User: The target is a response regulatory domain-containing protein from Candidatus Schekmanbacteria.

Target sequence: MEEKKSVLIVEDDDLYRDFLIKYFTKRSFEVTAVQNGLEGFNEVEKKEFDLVLTDIRMPVMDGIEFLKKLKDNNKTPKVVVLTAYGEMNSYVKVLNLGAFDYLHKPVDINELSAVVDKILGL

Starting nanobody: QVQLQESGGGLVQPGGSLRLSCAASGSTSSIILMGWYRQAPGKQRELVAAIWTDGVAYYADSVKGRFTISRDNAKNTVYLQMNSLKPEDTAVYYCTADLDFGLNFYWGQGTQVTVSS

Structure prediction before any mutation:
Amino acid sequence: MEEKKSVLIVEDDDLYRDFLIKYFTKRSFEVTAVQNGLEGFNEVEKKEFDLVLTDIRMPVMDGIEFLKKLKDNNKTPKVVVLTAYGEMNSYVKVLNLGAFDYLHKPVDINELSAVVDKILGL
Amino acid sequence: QVQLQESGGGLVQPGGSLRLSCAASGSTSSIILMGWYRQAPGKQRELVAAIWTDGVAYYADSVKGRFTISRDNAKNTVYLQMNSLKPEDTAVYYCTADLDFGLNFYWGQGTQVTVSS
Repeated sequence: MEEKKSVLIVEDDDLYRDFLIKYFTKRSFEVTAVQNGLEGFNEVEKKEFDLVLTDIRMPVMDGIEFLKKLKDNNKTPKVVVLTAYGEMNSYVKVLNLGAFDYLHKPVDINELSAVVDKILGL
Repeated sequence: QVQLQESGGGLVQPGGSLRLSCAASGSTSSIILMGWYRQAPGKQRELVAAIWTDGVAYYADSVKGRFTISRDNAKNTVYLQMNSLKPEDTAVYYCTADLDFGLNFYWGQGTQVTVSS
């Protein structure tokens, strides 16, 4: 049996988090989903993920602080950031913190699938 | 092949409502996701709302609380209830059906929605 690919979803919006869980579950991923960057970091400390998908603006720990914490602790998962259009300062900062790519919200399923496929060699 | 037929567009005053419908026909048993996109003049096409076959839905921030997507699986039909319409909602609205995570993806021909005094 081939090992399932794993994804960590870091998203504070309940409806959007559930939507993404459904997407990755239907794509046969092992899905872990959390509501903020602190919980996200704790999960990355427990195991490696093939993909991390994170929002920027979240309570407790936002996506910028999450990326910084990953970098400061030498964690290098492939992170895709979800950003609202017009967040240019955040965009530059997430790329400087080593994000693999970003997607504009609302997330286009075609663009999400293209990025996921690129990251995983599918 | 899947064919998508939209209806329900038109002209409405600000604050008004419209309900869009989209019926899918053809090889519909493999549809996993249906949705609505819109394109305003001079702008890129953008996702408005999408709904999985089990009813889990997602909305663009600009329409949350005003628009509701729903589906009737027996009829392979998706609906978009658009309330509290604003001039910035003016666009051509396209129905979509996804059969394979973007690799097998279908578009309707579009229906015009115009919000104007």

Advisor: All structures and binding changes here come from a computational model judging predicted interfaces, not from measurement.

User: Numbering sequentially along each chain, good or bad for binding: the nanobody's leucine 33 to aspartate, tryptophan 52 to phenylalanine and valine 56 to threonine?

Advisor: Bad, with a large predicted loss. In the parent, all three touch the target's Phe19, and Leu33 also meets its Ile109. The mutant has no reliable pose. Putting a charge and a hydroxyl against this greasy patch may be costly, though the changes cannot be separated.

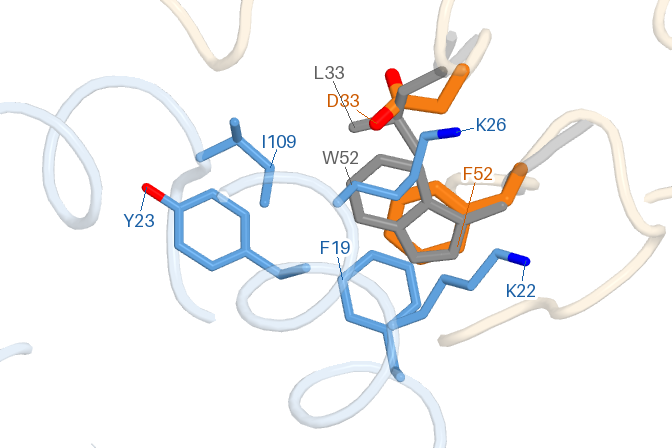
Binder changes tryptophan 52 to phenylalanine and leucine 33 to aspartate, overlaid on the parent's pose near target Phe19 and Ile109, with old side chains gray, new ones orange and target residues blue. Dashes in these pictures mark polar contacts in a single prediction; some don't hold up in repeat predictions, and the text doesn't count them.

User: Briefly: valine 56 to isoleucine with leucine 103 to arginine, and binding?

Advisor: The pair is predicted to improve it and becomes the parent. In CDR2, the longer Ile56 keeps valine's contacts with the target's Asp18 and Phe19 and also reaches Lys22. In CDR3, Leu103 has no stable contact, whereas arginine forms a salt bridge with the target's Asp117, despite lying near its positive Arg27. Either change could supply the gain.

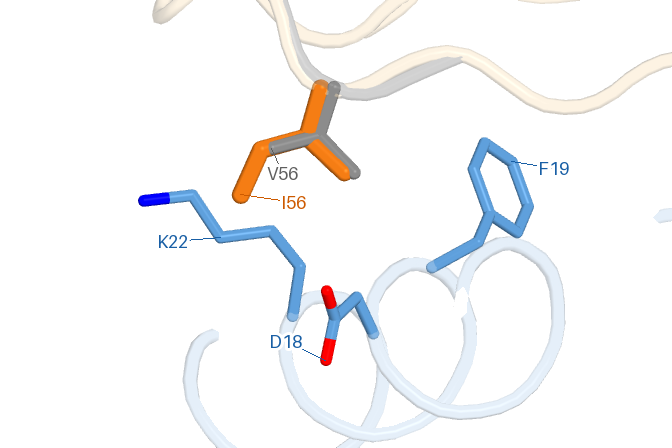
Binder valine 56 to isoleucine, beside target Asp18, Phe19 and Lys22.

User: Does tryptophan 52 to valine push affinity up or down?

Advisor: Far down, in the prediction. Trp52 lies against the target's Phe19, Lys22, Tyr23 and Lys26 and hydrogen-bonds to the Phe19 backbone. Valine is probably too small to span that stretch of helix, and no dependable pose emerges.

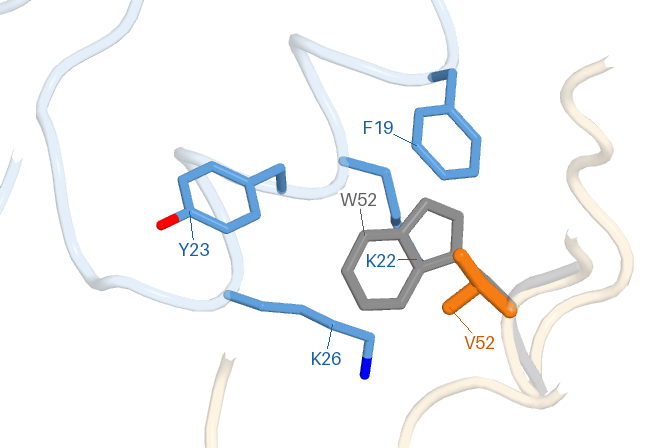
Binder tryptophan 52 to valine, overlaid on the parent's pose near target Phe19, Lys22, Tyr23 and Lys26.

User: Should a mutant with leucine 33 to tryptophan, alanine 50 to valine and tyrosine 58 to phenylalanine bind worse than the parent?

Advisor: Yes, it is expected to bind much worse, and its placement is uncertain. All three original residues surround the target's Phe19, so larger side chains at 33 and 50 may crowd it. Tyr58 also touches the target's Tyr16 and Pro106, and phenylalanine lacks its hydrogen-bonding hydroxyl. No single change can be blamed.

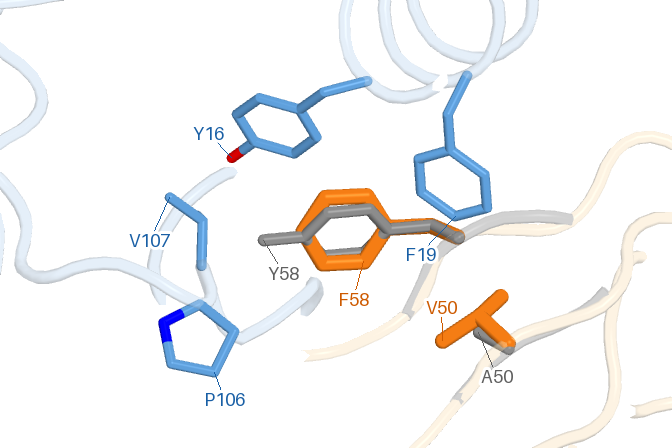
Binder tyrosine 58 to phenylalanine and alanine 50 to valine, overlaid on the parent's pose near target Tyr16, Phe19, Pro106 and Val107.

User: Good or bad: aspartate 98 to glycine with glycine 102 to alanine?

Advisor: Very bad for predicted binding. Both original CDR3 residues only graze the target's Ile109, with Gly102 also brushing Asn110 and Ser113. Such light contacts do not explain why the mutant lacks a clear pose; the loop's shape may change.

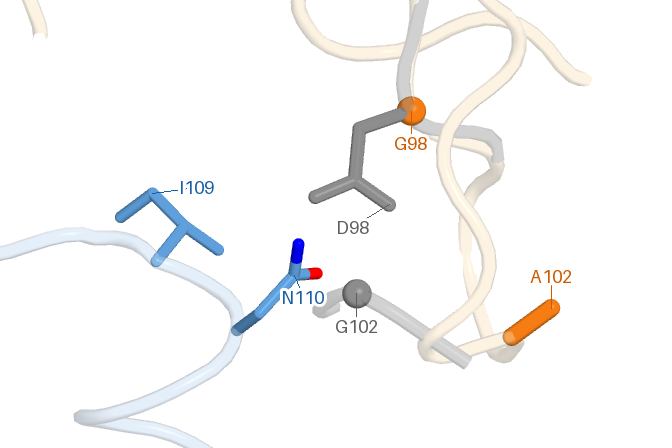
Binder glycine 102 to alanine and aspartate 98 to glycine, overlaid on the parent's pose near target Ile109 and Asn110.

User: Briefly, aspartate 54 to asparagine?

Advisor: It sharply impairs modelled binding, leaving no convincing pose. Asp54 in CDR2 forms a salt bridge with the target's Lys22. Asparagine is similar in size but neutral, which suggests that the charge matters.

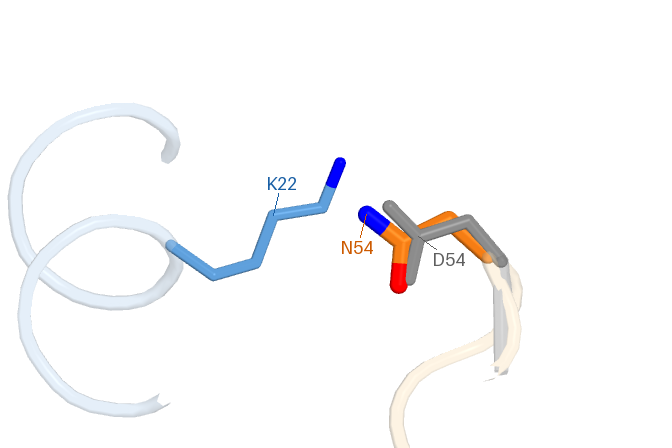
Binder aspartate 54 to asparagine, overlaid on the parent's pose near target Lys22.

User: Up or down for tryptophan 52 to phenylalanine, leucine 99 to arginine and arginine 103 to glycine?

Advisor: Predicted affinity goes far down, with no trustworthy pose. The mutant gives up Trp52's hydrogen bond to the target's Phe19 and Arg103's salt bridge to its Asp117. It also adds a charge at Leu99, which has no lasting target contact. Their separate effects are unknown.

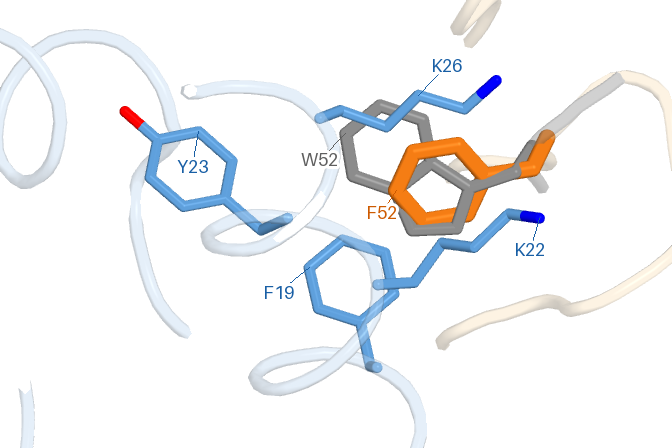
Binder tryptophan 52 to phenylalanine, beside target Phe19, Lys22, Tyr23 and Lys26.

User: Should glycine 102 to isoleucine bind worse than the parent?

Advisor: Yes, far worse by prediction, and the pose is unresolved. Gly102 just skims the target's Ile109, Asn110 and Ser113. A branched side chain may not fit there, or the loop may need backbone angles that favor glycine.

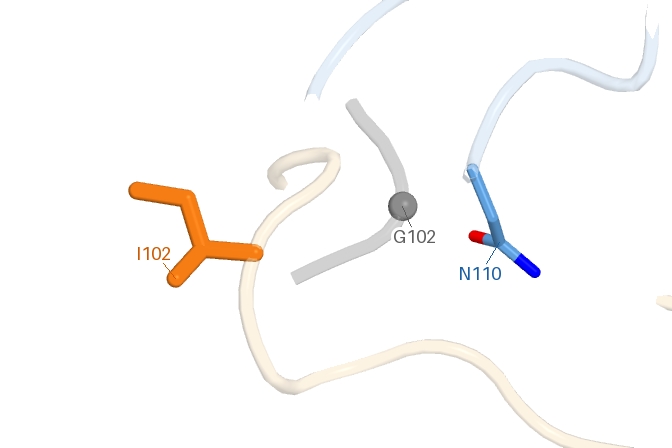
Binder glycine 102 to isoleucine, overlaid on the parent's pose near target Asn110.

User: Good or bad: isoleucine 56 to tryptophan?

Advisor: Bad, by a wide computed margin. Ile56 fits against the target's Asp18, Phe19 and Lys22. Valine also sits there, but the much larger indole ring probably overfills the space, and the mutant cannot be placed confidently.

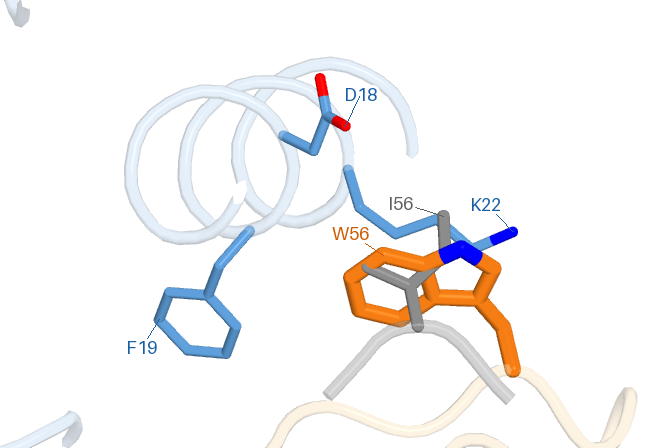
Binder isoleucine 56 to tryptophan, beside target Asp18, Phe19 and Lys22.

User: Briefly, what does alanine 57 to isoleucine do?

Advisor: It greatly impairs predicted binding, with no reliable pose. Ala57 makes only glancing contact with the target's Leu15 and Phe19, which does not explain the loss. Added bulk might disturb its binder neighbors, Ile56 and Tyr58.

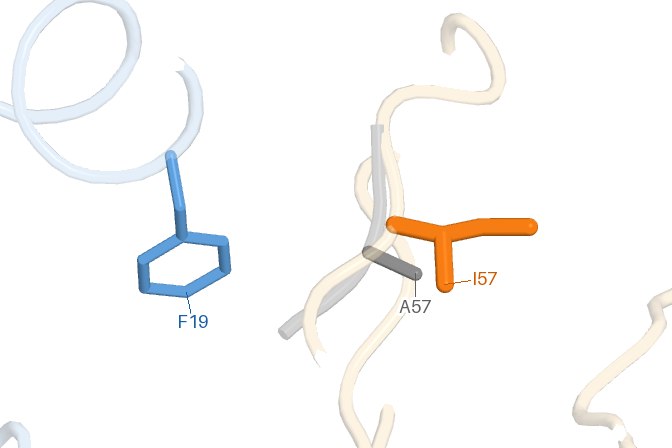
Binder alanine 57 to isoleucine, beside target Phe19.

User: Does tryptophan 52 to phenylalanine with phenylalanine 101 to isoleucine push affinity up or down?

Advisor: Neither direction, the prediction suggests, so the parent stays. Phe52 keeps the target's Phe19 and Lys22 but loses Tyr23, Lys26 and the hydrogen bond. In CDR3, Ile101 preserves the packing against the target's Tyr23, Lys26 and Arg27 and the backbone hydrogen bond to Ser113. Gains elsewhere, including a hydrogen bond from the binder's Gly102 backbone to the target's Asn110, may offset the losses.

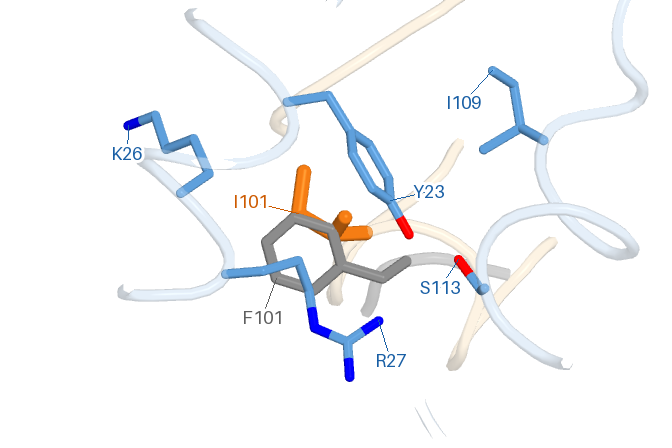
Binder phenylalanine 101 to isoleucine, beside target Tyr23, Lys26, Arg27, Ile109 and Ser113.

User: Should glycine 102 to proline bind worse than the parent?

Advisor: Yes, much worse in the model, without a clear pose. Proline stiffens the backbone where glycine passes lightly over the target's Asn110. Alongside the alanine and isoleucine mutants, this suggests that the position needs glycine's smallness or flexibility.

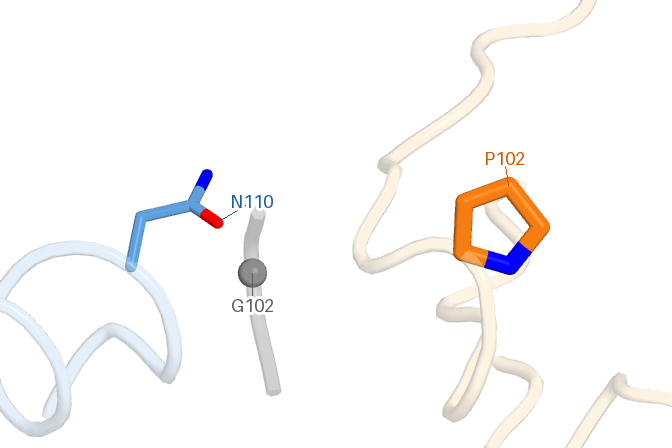
Binder glycine 102 to proline, overlaid on the parent's pose near target Asn110.

User: Good or bad: aspartate 54 to tryptophan?

Advisor: Bad, with a steep predicted drop and an uncertain pose. A large ring could lie along the target's Lys22, but cannot replace the salt bridge. As with asparagine, the missing charge is the likely cause.

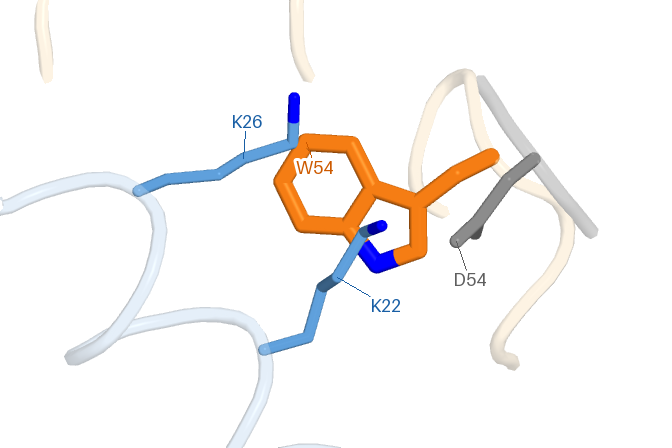
Binder aspartate 54 to tryptophan, overlaid on the parent's pose near target Lys22 and Lys26.

User: Briefly: phenylalanine 101 to glutamate, and binding?

Advisor: It is predicted to impair it severely, leaving no dependable pose. The target's Lys26 and Arg27 might seem to invite an acid, but Phe101 packs against them and Tyr23. Since isoleucine is tolerated there in a double mutant, the site probably needs nonpolar bulk.

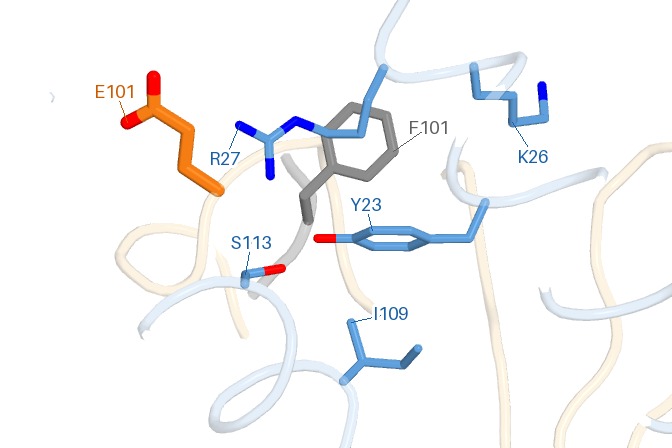
Binder phenylalanine 101 to glutamate, overlaid on the parent's pose near target Tyr23, Lys26 and Arg27.

User: Up or down for tryptophan 52 to phenylalanine, isoleucine 56 to threonine and phenylalanine 101 to isoleucine?

Advisor: Far down, as modelled, with no convincing pose. The changes at 52 and 101 are about neutral together, so Thr56 accounts for the drop in this combination. Its hydroxyl probably suits the target's Phe19 poorly compared with isoleucine's hydrocarbon. This may also contribute to the first mutant's loss.

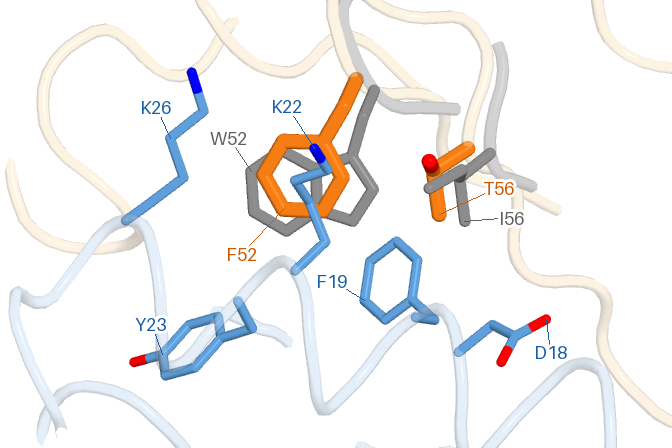
Binder tryptophan 52 to phenylalanine and isoleucine 56 to threonine, beside target Asp18, Phe19, Lys22, Tyr23 and Lys26.

User: Should phenylalanine 105 to isoleucine bind worse than the parent?

Advisor: No, it is predicted to bind better, and it becomes the parent. Phe105 in CDR3 only brushes the target's Asn110, and Ile105 makes no consistent target contact. The contacts do not explain the gain, though a smaller side chain may let the loop settle better.

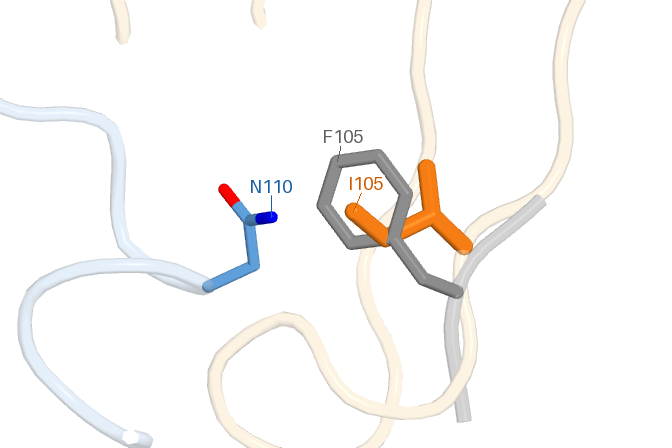
Binder phenylalanine 105 to isoleucine, beside target Asn110.

User: Good or bad: isoleucine 32 to glutamate, tryptophan 52 to phenylalanine and phenylalanine 101 to leucine?

Advisor: Good for predicted binding, and all three carry forward. Ile32 in CDR1 has no stable contact, while glutamate forms a salt bridge with the target's Lys26. Phe52 loses tryptophan's hydrogen bond but keeps its packing partners. Leu101 still lies against the target's Tyr23, Lys26 and Arg27, with its backbone hydrogen bond moving from Ser113 to Tyr23.

Elsewhere, the binder's Tyr37 and Tyr58 gain hydrogen bonds to the target's backbone at Ile109 and Val107, while its Arg103 loses the Asp117 bridge and rests against Arg27. The new bridge to Lys26 plausibly helps, but no mutant isolates it.

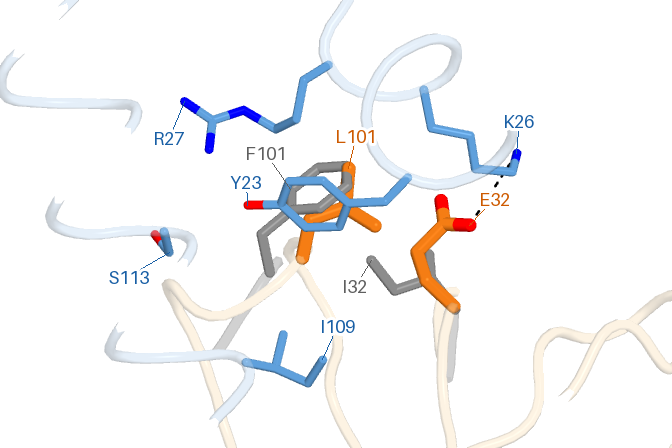
Binder phenylalanine 101 to leucine and isoleucine 32 to glutamate, beside target Tyr23, Lys26 and Arg27.

User: Briefly: phenylalanine 52 to leucine, leucine 101 to tyrosine and arginine 103 to tyrosine?

Advisor: Together they strongly impair predicted binding, and no clear pose remains. Position 52 loses its ring over the target's Phe19 and Tyr23, while two bulky phenols replace residues lying against its Arg27. Lost packing or crowding could be responsible.

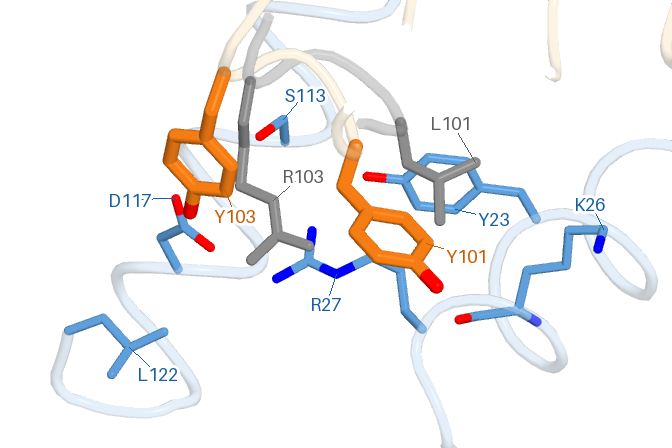
Binder leucine 101 to tyrosine and arginine 103 to tyrosine, overlaid on the parent's pose near target Tyr23, Lys26, Arg27 and Asp117.

User: Which design is best overall?

Advisor: The one carrying Glu32, Phe52, Ile56, Leu101, Arg103 and Ile105. It is predicted to bind far better than the start, with moderate confidence in its interface.

Final sequence: QVQLQESGGGLVQPGGSLRLSCAASGSTSSIELMGWYRQAPGKQRELVAAIFTDGIAYYADSVKGRFTISRDNAKNTVYLQMNSLKPEDTAVYYCTADLDLGRNIYWGQGTQVTVSS

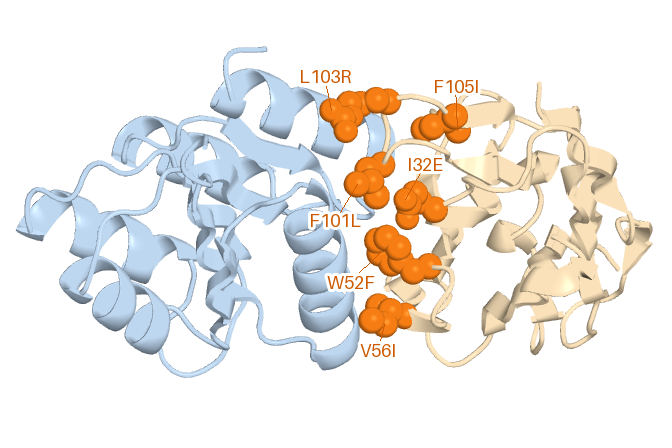
The whole final complex, with the target pale blue, the binder pale orange and side chains that differ from the start as orange spheres.

User: What does this target want from a binder?

Advisor: The predictions favor close nonpolar packing around the target's Phe19, supplied by the binder's Leu33, Ala50, Ile56, Tyr58 and an aromatic ring at 52. The target's Tyr23, Lys26 and Arg27 take a hydrophobic residue at binder position 101.

Acids suit the neighboring lysines: binder Asp54 pairs with Lys22 and, with less direct evidence of benefit, Glu32 with Lys26. The framework adds salt bridges from Arg45 to the target's Asp108 and from Lys64 to its Asp13, though neither position is varied.

The predictions also favor keeping the binder's Gly102 and Ala57, and prefer isoleucine to phenylalanine at 105. They argue against valine at 52, removing the charge at 54, a polar or oversized side chain at 56, and an acid at 101.